# Mutating a nanobody against a Streptomyces phosphatase

A loop proline, its rigid ring a natural resting place for aromatic side chains, marks our site on the low molecular weight protein-tyrosine-phosphatase of Streptomyces coelicolor. The binder is a nanobody, with three loops, CDR1 to CDR3, on a supporting framework. All structures and binding outcomes here are computed predictions, not measurements.

Target sequence: MTYRVCFVCTGNICRSPMAEAVFRARVEDAGLGHLVEADSAGTGGWHEGEGADPRTEAVLADHGYGLDHAARQFQQSWFSRLDLVVALDAGHLRALRRLAPTERDAAKVRLLRSYDPAVAGGDLDVPDPYYGGRDGFEECLEMVEAASTGLLAAVREQVEGRAA

Starting nanobody: QVQLQESGGGLVQPGGSLRLSCAASGFTLSNYVMYWVRQAPEKGLEWVSTIINSKNLKYYKDSVKGRFTVSRDNAKNTLYLQMNSLKPEDAAQYYCAALAISPDSSDFYRGQGTQVTVSS

Computed backbone of the complex, before any changes:
């Protein structure tokens, strides 16, 4: 049985593929690749089938992360097989919770930066890096990395509490 | 009752070293994910490192990798940050932090911090 995490932003070409790649690396570091699966999706479908933004790919490659990605739109039916849906900003969170068929499914949706100890009571959004140039994508990666350690710990507690 | 107390800060020259300590009381440090964060003047908090208990998983912000080492002594209920090859950009108030291990971690504990100053 696998614990399934899906990262969601708008287009599934910038923020959510980056979060997927980083978190997958953390899962592998922890030896949890057999228990945890990660993917990503967008709230919109207009990039369906496209690879990640070249700037996302460049930043990930420069920092040693791999990514094999095709954009896809998040579907309501996926809630039944996902354990955790990680929204990149408050807009994504609201849209996903409204889409969820039940309150239990809506409770699966969490903000990525809620797992970042440096964001105490502050802005939990990962800003869209599109207009920030290369520096905006580097900053996005730093936010993703910081939050991914808390996320890994939370997911690990779930899967190790399940596994005997 | 829960308290975190940082110590070991001070003034060092560029290239110098400091070892920060974070003594925990009122809870067992090994039950929590532990962090170091820092804040330079007029800036927000910045993540520095994470240690995840029992599996000895350690993560670092890229700019400190190879220079900083996080560790802990569970018998003394204390977290450490060894900082080597210090740079002026490392000057900040340093805090240790503890978050509950749960999907909804609104319980965040942080000490008063210890100041690190790097100047020639």
């Amino acid at each position: 049985m696998t614990y399934r995490v899906c990262f969601v932003c708008t287009g599934n070409i910038c923020r959510s593929p980056m979060a997927e790649a980083v978190f997958r690396a953390r899962v592998e570091d922890a030896g949890l690749g057999h228990l945890v699966e990660a993917d990503s999706a967008g709230t919109g479908g207009w990039h369906e089938g496209e690879g990640a933004d070249p700037r996302t790919e460049a930043v990930l490659a420069d920092h040693g992360y791999g990514l094999d990605h095709a954009a896809r739109q998040f579907q309501q039916s996926w809630f039944s097989r996902l354990d955790l849906v990680v929204a990149l900003d408050a807009g994504h969170l609201r849209a996903l919770r409204r889409l969820a068929p039940t309150e239990r499914d809506a409770a699966k949706v969490r903000l990525l930066r809620s797992y970042d100890p440096a964001v105490a009571g502050g802005d939990l959004d990962v800003p869209d890096p599109y207009y920030g140039g290369r520096d905006g994508f580097e900053e996005c990666l730093e936010m993703v990395e910081a939050a991914s350690t808390g996320l890994l710990a939370a997911v690990r507690e779930q899967v190790e509490g399940r596994a005997a | 009752q829960v308290q975190l107390q940082e110590s070991g800060g001070g003034l060092v020259q560029p290239g110098g070293s400091l070892r920060l300590s974070c003594a925990a009381s009122g809870f067992t440090l090994s039950n929590y994910v532990m962090y170091w964060v820092r804040q330079a003047p007029e800036k927000g908090l910045e993540w520095v490192s994470t240690i995840i208990n029992s599996k000895n998983l350690k993560y670092y912000k890229d700019s400190v990798k190879g220079r900083f080492t996080v560790s802990r002594d569970n018998a003394k209920n204390t977290l450490y940050l060894q900082m080597n090859s210090l740079k002026p950009e490392d000057a900040a108030q340093y805090y240790c932090a503890a978050l509950a291990i749960s999907p909804d971690s609104s319980d965040f504990y942080r000490g008063q911090g210890t100041q690190v100053t790097v100047s020639s």

Numbering runs sequentially along each chain, not by an antibody scheme, and mutations always belong to the binder.

At the start, binder Tyr35 and Phe108 rest against that proline, target Pro117. Binder Val33, Trp47, Thr50, Ile52 and Ile101 line a target helix from Ala146 to Glu157, while the backbone of binder Pro103 hydrogen-bonds to target Arg110. Each step mutates the best design so far and is compared with it.

## Step 1: Y35W, K55W, P103E

Here's my read on Y35W, K55W and P103E: probably no real difference in predicted affinity. In CDR1, Trp35 keeps target Pro117, adds Gly150 and hydrogen-bonds to Thr149. Binder Trp55 finds no steady partner, and Glu103 retains the backbone bond to target Arg110. Nearby contacts come and go without net benefit, so we keep the starting design.

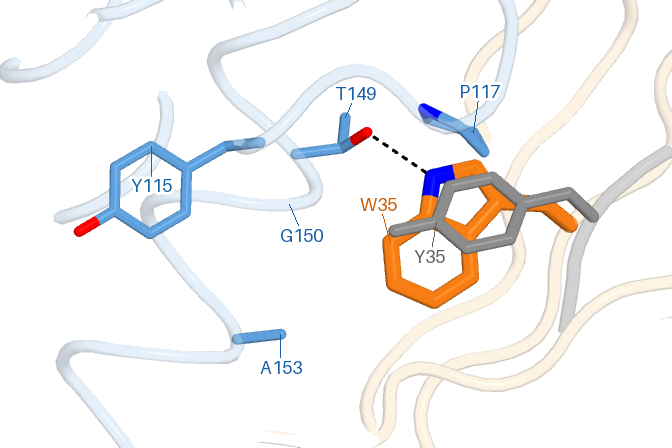
Y35W, with the old side chain gray, the new one orange and target residues, including Pro117, Thr149 and Gly150, blue. Here and below, any dashes link polar atoms that lie close in one sampled model; a bond that most other predictions lack is treated as absent in the text.

## Step 2: L57W, P103I, D104Q

Applied to this binder, L57W, P103I and D104Q yield a far looser predicted complex. CDR2's Leu57 lies against target Asp29 and Ala30 beforehand, and CDR3's Asp104 grazes target Arg110. The mutant has no reliable placement, so crowding by tryptophan is only a guess. We discard it.

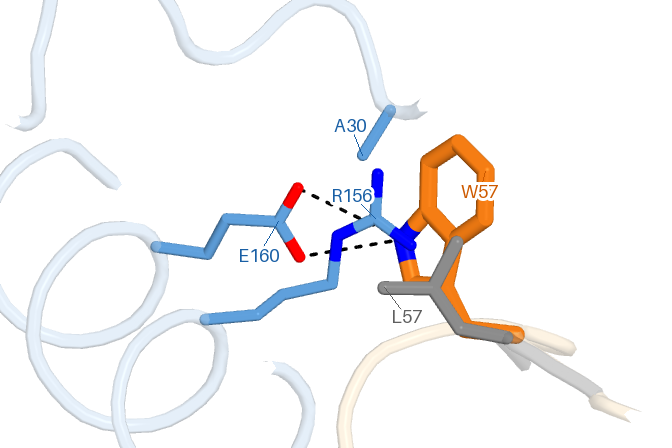
L57W near target Ala30, Arg156 and Glu160, with the old binder overlaid on the new pose.

## Step 3: N53W, K55E, L99W

The set N53W, K55E and L99W is expected to weaken binding greatly. Binder Asn53 and Lys55 only brush target Arg156, and Leu99 has no steady partner, so their contacts explain little. The tryptophans may be hard to accommodate, but the new pose is uncertain. The starting design stays.

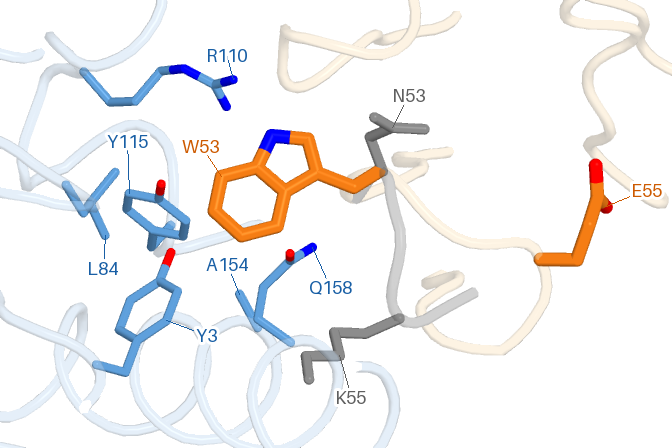
N53W and K55E near target Leu84, Arg110 and Tyr115, with the old binder overlaid.

## Step 4: K55G, I101V, F108V

My read on K55G, I101V and F108V: probably a loss in predicted affinity. All shorten side chains, including CDR3's Ile101 against target Glu157 and its Phe108 against target Pro117 and Ala120. No trustworthy pose shows which mutation matters, and we keep none.

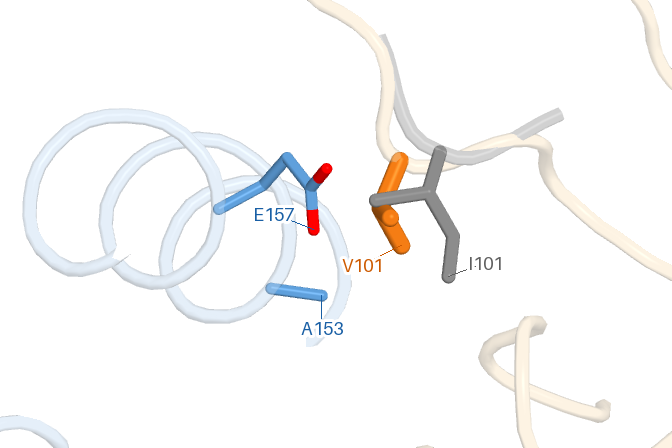
I101V beside target Ala153 and Glu157.

## Step 5: V33W, L57F, I101Y

Introducing V33W, L57F and I101Y yields a far looser binder in the model. Aromatic rings replace smaller side chains already touching the target, such as binder Val33 on target Ala153. Overfilling is plausible, though the mutant cannot be placed with confidence. We leave it behind.

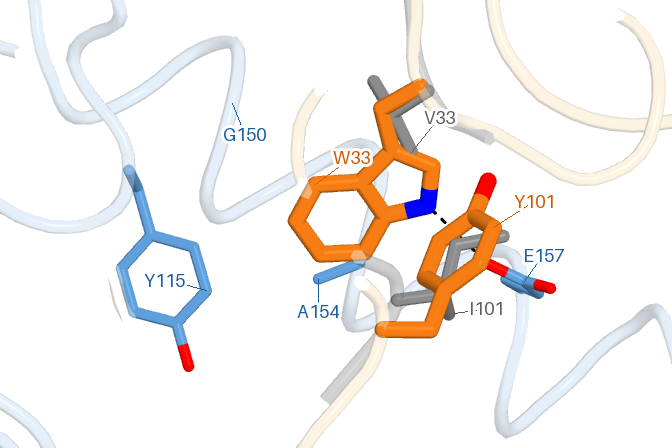
V33W and I101Y near target Tyr115, Gly150, Ala154 and Glu157, with the old binder overlaid.

## Step 6: S54R, I101P, P103L

Together, S54R, I101P and P103L are expected to improve binding. Where CDR2's Ser54 only grazes target Arg156, Arg54 forms salt bridges with target Glu157 and Glu160. In CDR3, Pro101 sits on target Ala153 instead of Glu157. Binder Leu103 keeps the backbone bond to target Arg110 and adds packing against Leu84, Ala154 and Gln158, a patch that seems to suit a longer nonpolar side chain. Binder Asp104 also gains a salt bridge to target Arg110.

No single mutation can claim the credit. All three enter the best design so far.

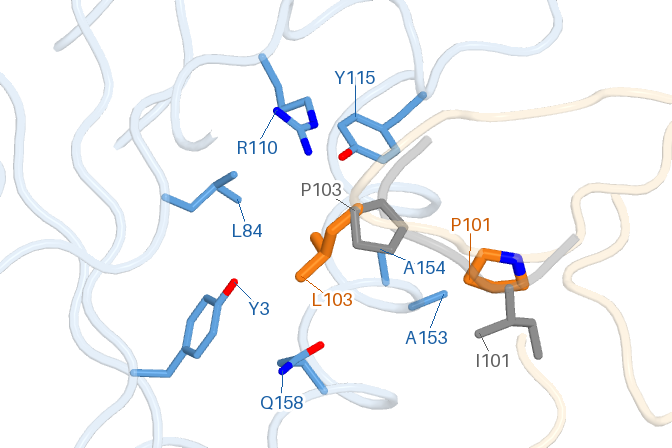
P103L and I101P among target Leu84, Arg110, Ala153, Ala154 and Gln158.

## Step 7: Y35I, T50Q, F108M

Here's my read on Y35I, T50Q and F108M: probably lower modelled affinity. The binder changes pose. Its Ile35 scarcely reaches target Pro117 and lacks tyrosine's hydrogen bond to the Gly150 backbone. Binder Gln50 leaves target Thr149 for Ala153, Arg156 and Glu157, while binder Met108 stays on the target loop but loses Pro117. The new contacts apparently fail to compensate, so the step 6 design stays.

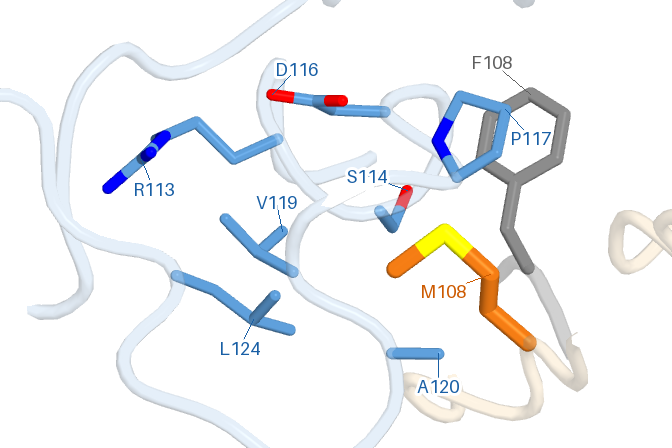
F108M near target Ser114, Asp116, Pro117 and Ala120, with the old binder overlaid.

## Step 8: I52N, R54D, L57A

Applying I52N, R54D and L57A yields a binder predicted to match the best design so far. Binder Asp54 trades the bridges to target Glu157 and Glu160 for one to Arg156, though it sits near the like-charged Glu160. This mixed patch seems to accept either charge. Binder position 52 remains marginal, and Ala57 loses target Ala30. We carry nothing forward.

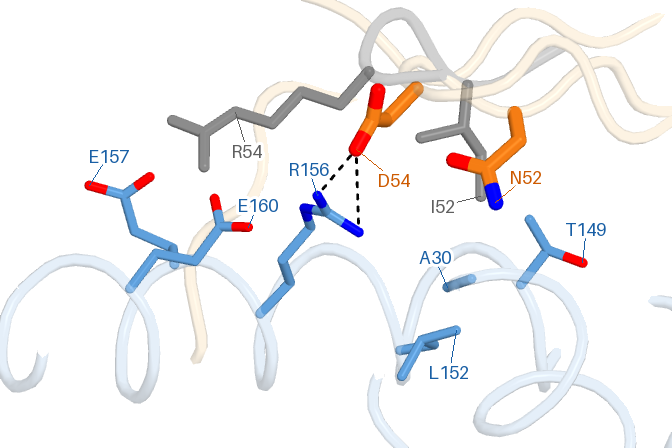
R54D and I52N near target Thr149, Arg156, Glu157 and Glu160.

## Step 9: P101V, D104S, F108T

The combination P101V, D104S and F108T is expected to weaken binding sharply. It replaces the CDR3 residues that touch target Ala153, pair with Arg110 and cover the Pro117 loop. Disturbing them all at once may unsettle CDR3, but no dependable pose confirms this. We drop the set.

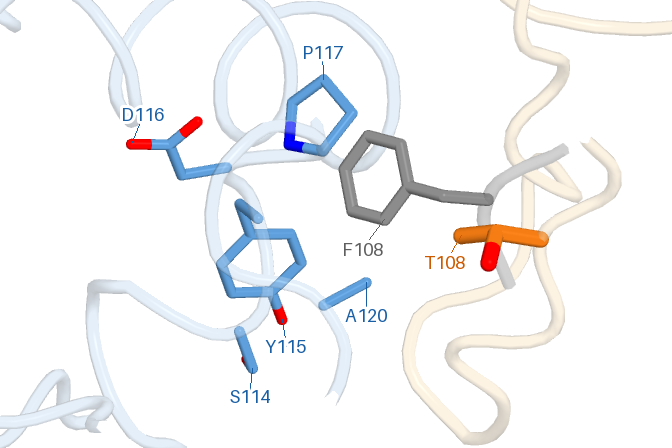
F108T beside target Tyr115, Asp116, Pro117 and Ala120.

## Step 10: L99K

My read on L99K: probably a large gain in predicted affinity. In CDR3, Leu99 hardly reaches target Gly150, whereas Lys99 lies against target Tyr115. Lysine's long, flexible chain may reach the tyrosine where branched leucine cannot; no salt bridge appears. The binder's own Arg110 also gains a hydrogen bond to the backbone of target Pro117, and binder Glu46 no longer sits near the like-charged target Glu142. This lone mutation earns the credit, and we keep it.

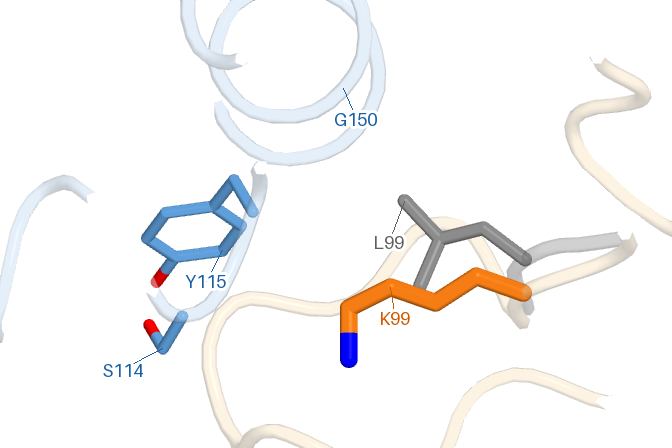
L99K beside target Ser114, Tyr115 and Gly150.

## Step 11: T50L, L57N, S105T

Applied to this binder, T50L, L57N and S105T yield much looser predicted binding. Leucine lacks the hydroxyl with which binder Thr50 can hydrogen-bond to target Thr149. That is a reasonable suspect, but binder Leu57 on target Ala30 changes too, as does the unengaged binder Ser105, and the pose is unreliable. The step 10 design stays.

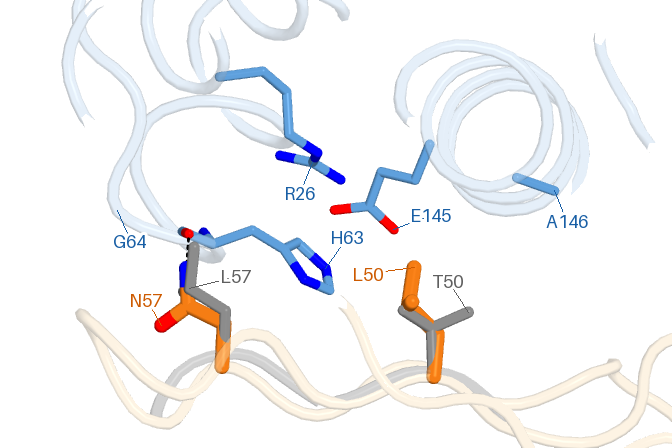
L57N and T50L near target Arg26, His63, Glu145 and Ala146, with the old binder overlaid.

## Step 12: Y35D, K55D, L103A

Y35D, K55D and L103A are expected to weaken binding severely. A charge replaces the binder's ring on target Pro117, and alanine is probably too short to span target Leu84, Ala154 and Gln158. Lost nonpolar packing is a likely cause, though no credible pose emerges. We reject the set.

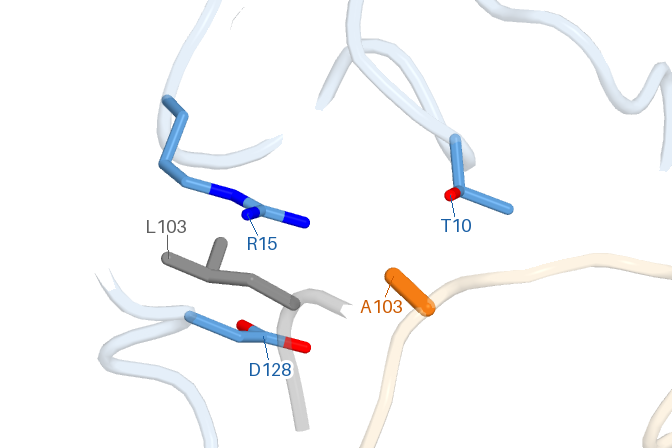
L103A near target Thr10, Arg15 and Asp128, with the old binder overlaid.

## Step 13: I52L, D104T, S106Q

Here's my read on I52L, D104T and S106Q: probably little change in computed affinity. Binder Leu52 holds target Leu152 but loses Ala153, and binder position 106 remains unengaged. Binder Thr104 gives up the salt bridge to target Arg110, suggesting that this pairing is dispensable. The best design so far is unchanged.

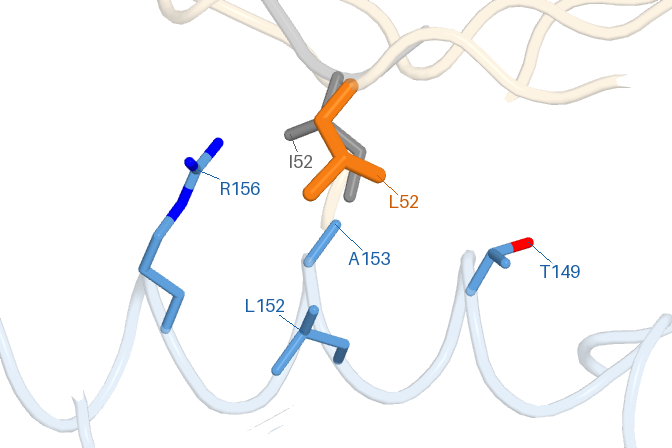
I52L beside target Thr149, Leu152, Ala153 and Arg156.

## Step 14: Y59L, D104W, F108D

Making Y59L, D104W and F108D yields a far looser binder in the model. CDR2 loses Tyr59, which lies on target Arg26, Thr149 and Leu152 and hydrogen-bonds to Asp29. Binder Asp108 might also be repelled by target Asp116. With the pose uncertain, both explanations are tentative. We keep none of these.

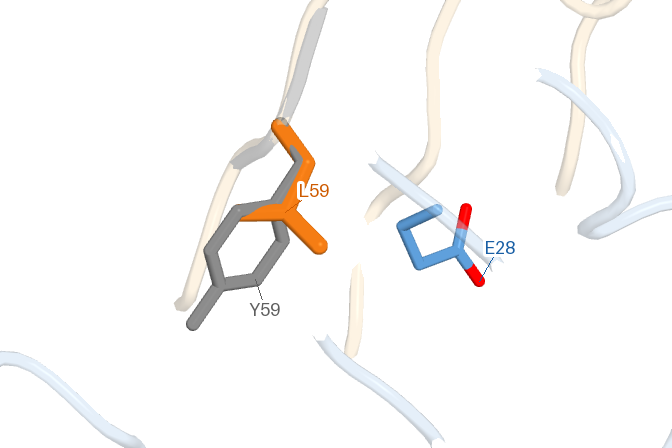
Y59L near target Glu28, with the old binder overlaid.

## Step 15: K55D, K99F, F108Y

K55D, K99F and F108Y are expected to leave binding about as is. Binder Asp55 turns a like-charge encounter with target Arg156 into a salt bridge. Binder Phe99 touches target Gly150 instead of Tyr115, while binder Tyr108 keeps target Pro117 and hydrogen-bonds to the Tyr115 backbone. Gains and losses may cancel, and we stay with step 10.

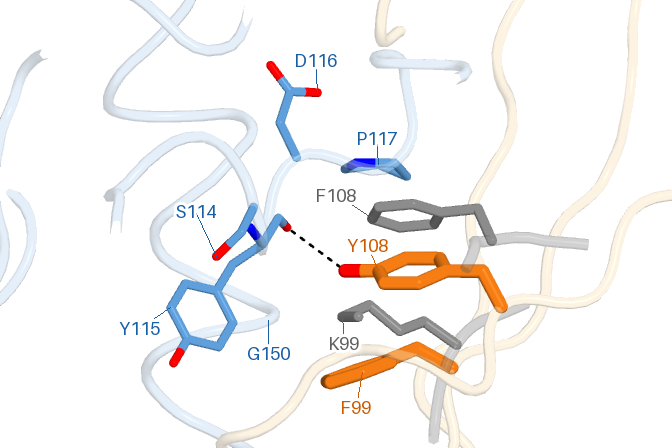
F108Y and K99F beside target Tyr115, Pro117 and Gly150.

## Step 16: L57S

My read on L57S: probably no real difference in predicted affinity. The small, polar serine loses contact with target Ala30, while binder Arg54 regains its salt bridge to target Glu157. Leucine seems inessential here, but without a gain we leave it in place.

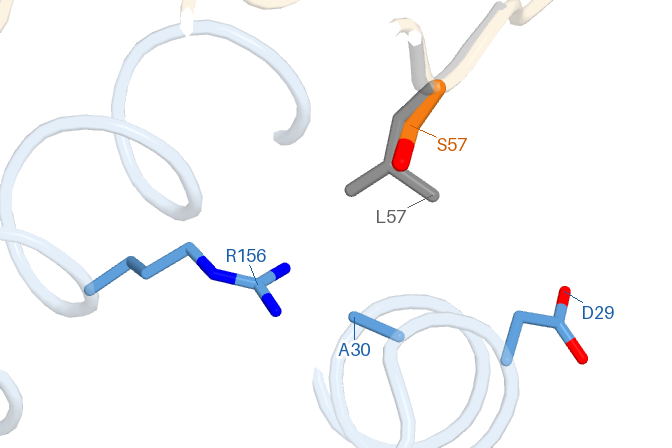
L57S near target Asp29, Ala30 and Arg156.

## Step 17: N31S, K55D, S106Q

Applied to this binder, N31S, K55D and S106Q yield slightly tighter predicted binding. None of the new residues, one in each CDR, touches the target steadily. Removing binder Lys55 from beside target Arg156 may ease repulsion, but this step does not isolate that effect. We carry all three forward.

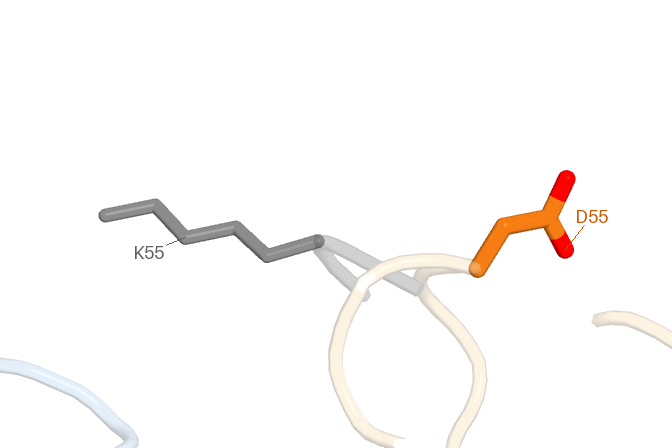
K55D with the old binder overlaid and no target residue close enough to draw.

## Step 18: F108A

F108A is expected to leave binding essentially unchanged. Alanine gives up the ring's contacts with target Tyr115, Asp116 and Pro117. Elsewhere, binder Lys99 loses target Tyr115, while binder Asn53 and Arg54 gain polar contacts on the target helix, perhaps compensating. This cautions against blaming earlier losses on position 108 alone. We retain Phe108.

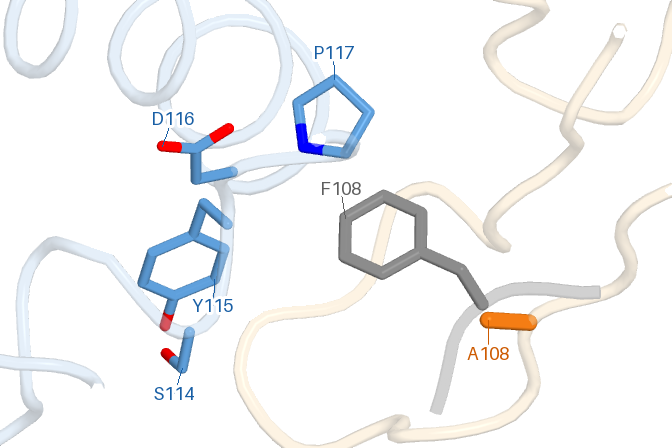
F108A beside target Ser114, Tyr115, Asp116 and Pro117.

## Step 19: Y35V, L103M, F108K

Here's my read on Y35V, L103M and F108K: probably a large loss in predicted affinity. The binder sheds the Tyr35 and Phe108 rings around target Pro117 and alters its contact with the Leu84 patch. Since Phe108 alone can go, the other mutations or the added charge may be responsible; the pose is too uncertain to tell. We discard the set.

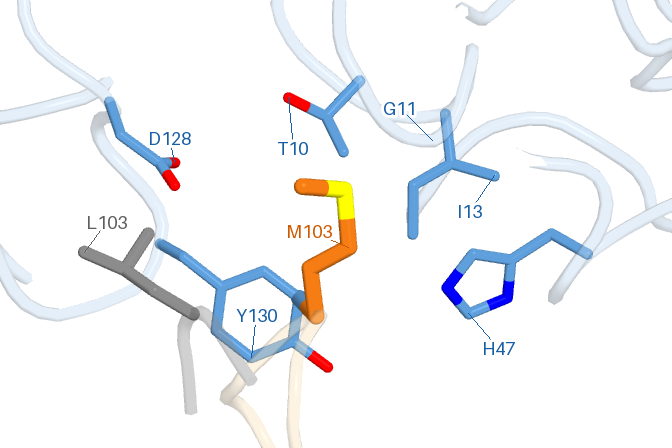
L103M near target Thr10, Ile13, His47 and Tyr130, with the old binder overlaid.

## The resulting design

The best design overall comes from step 17. It carries N31S, S54R, K55D, L99K, I101P, P103L and S106Q, and is predicted to bind far better than the start, with a confidently modelled interface.

Final sequence: QVQLQESGGGLVQPGGSLRLSCAASGFTLSSYVMYWVRQAPEKGLEWVSTIINRDNLKYYKDSVKGRFTVSRDNAKNTLYLQMNSLKPEDAAQYYCAAKAPSLDSQDFYRGQGTQVTVSS

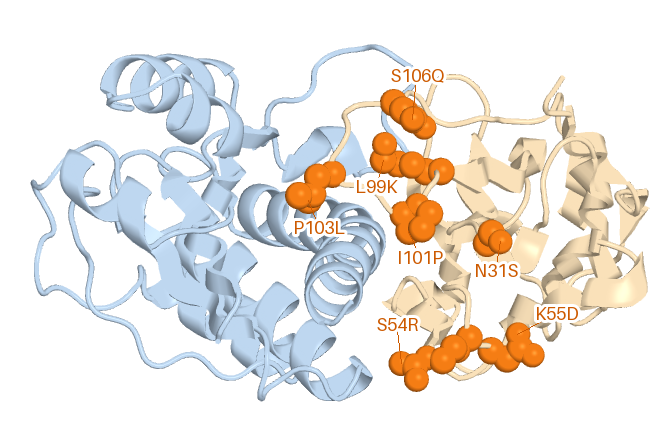
The final complex, with the target pale blue, the binder pale orange and the side chains that differ from the start as orange spheres.

## What this target wants

The predictions favor a binder that covers both the target's Pro117 loop and its Thr149 helix. The clearest gain is binder Lys99 against target Tyr115, although phenylalanine is tolerated there alongside other mutations. Nonpolar Pro101 on target Ala153 and Leu103 on the target's Leu84 patch are favored as a group with Arg54.

The predictions also support keeping the binder's aromatic Tyr35 on target Pro117 (tryptophan seems acceptable), its small, hydrogen-bonding Thr50 at target Thr149, and its Tyr59 across target Arg26 and Thr149, though this evidence comes from combined mutations. Binder positions 52, 54, 55, 57, 104 and 108 each tolerate some substitutions.

They disfavor adding several bulky aromatics at once, trimming several CDR3 contacts together, and combinations that remove the ring at binder position 35 or 59 or replace Thr50.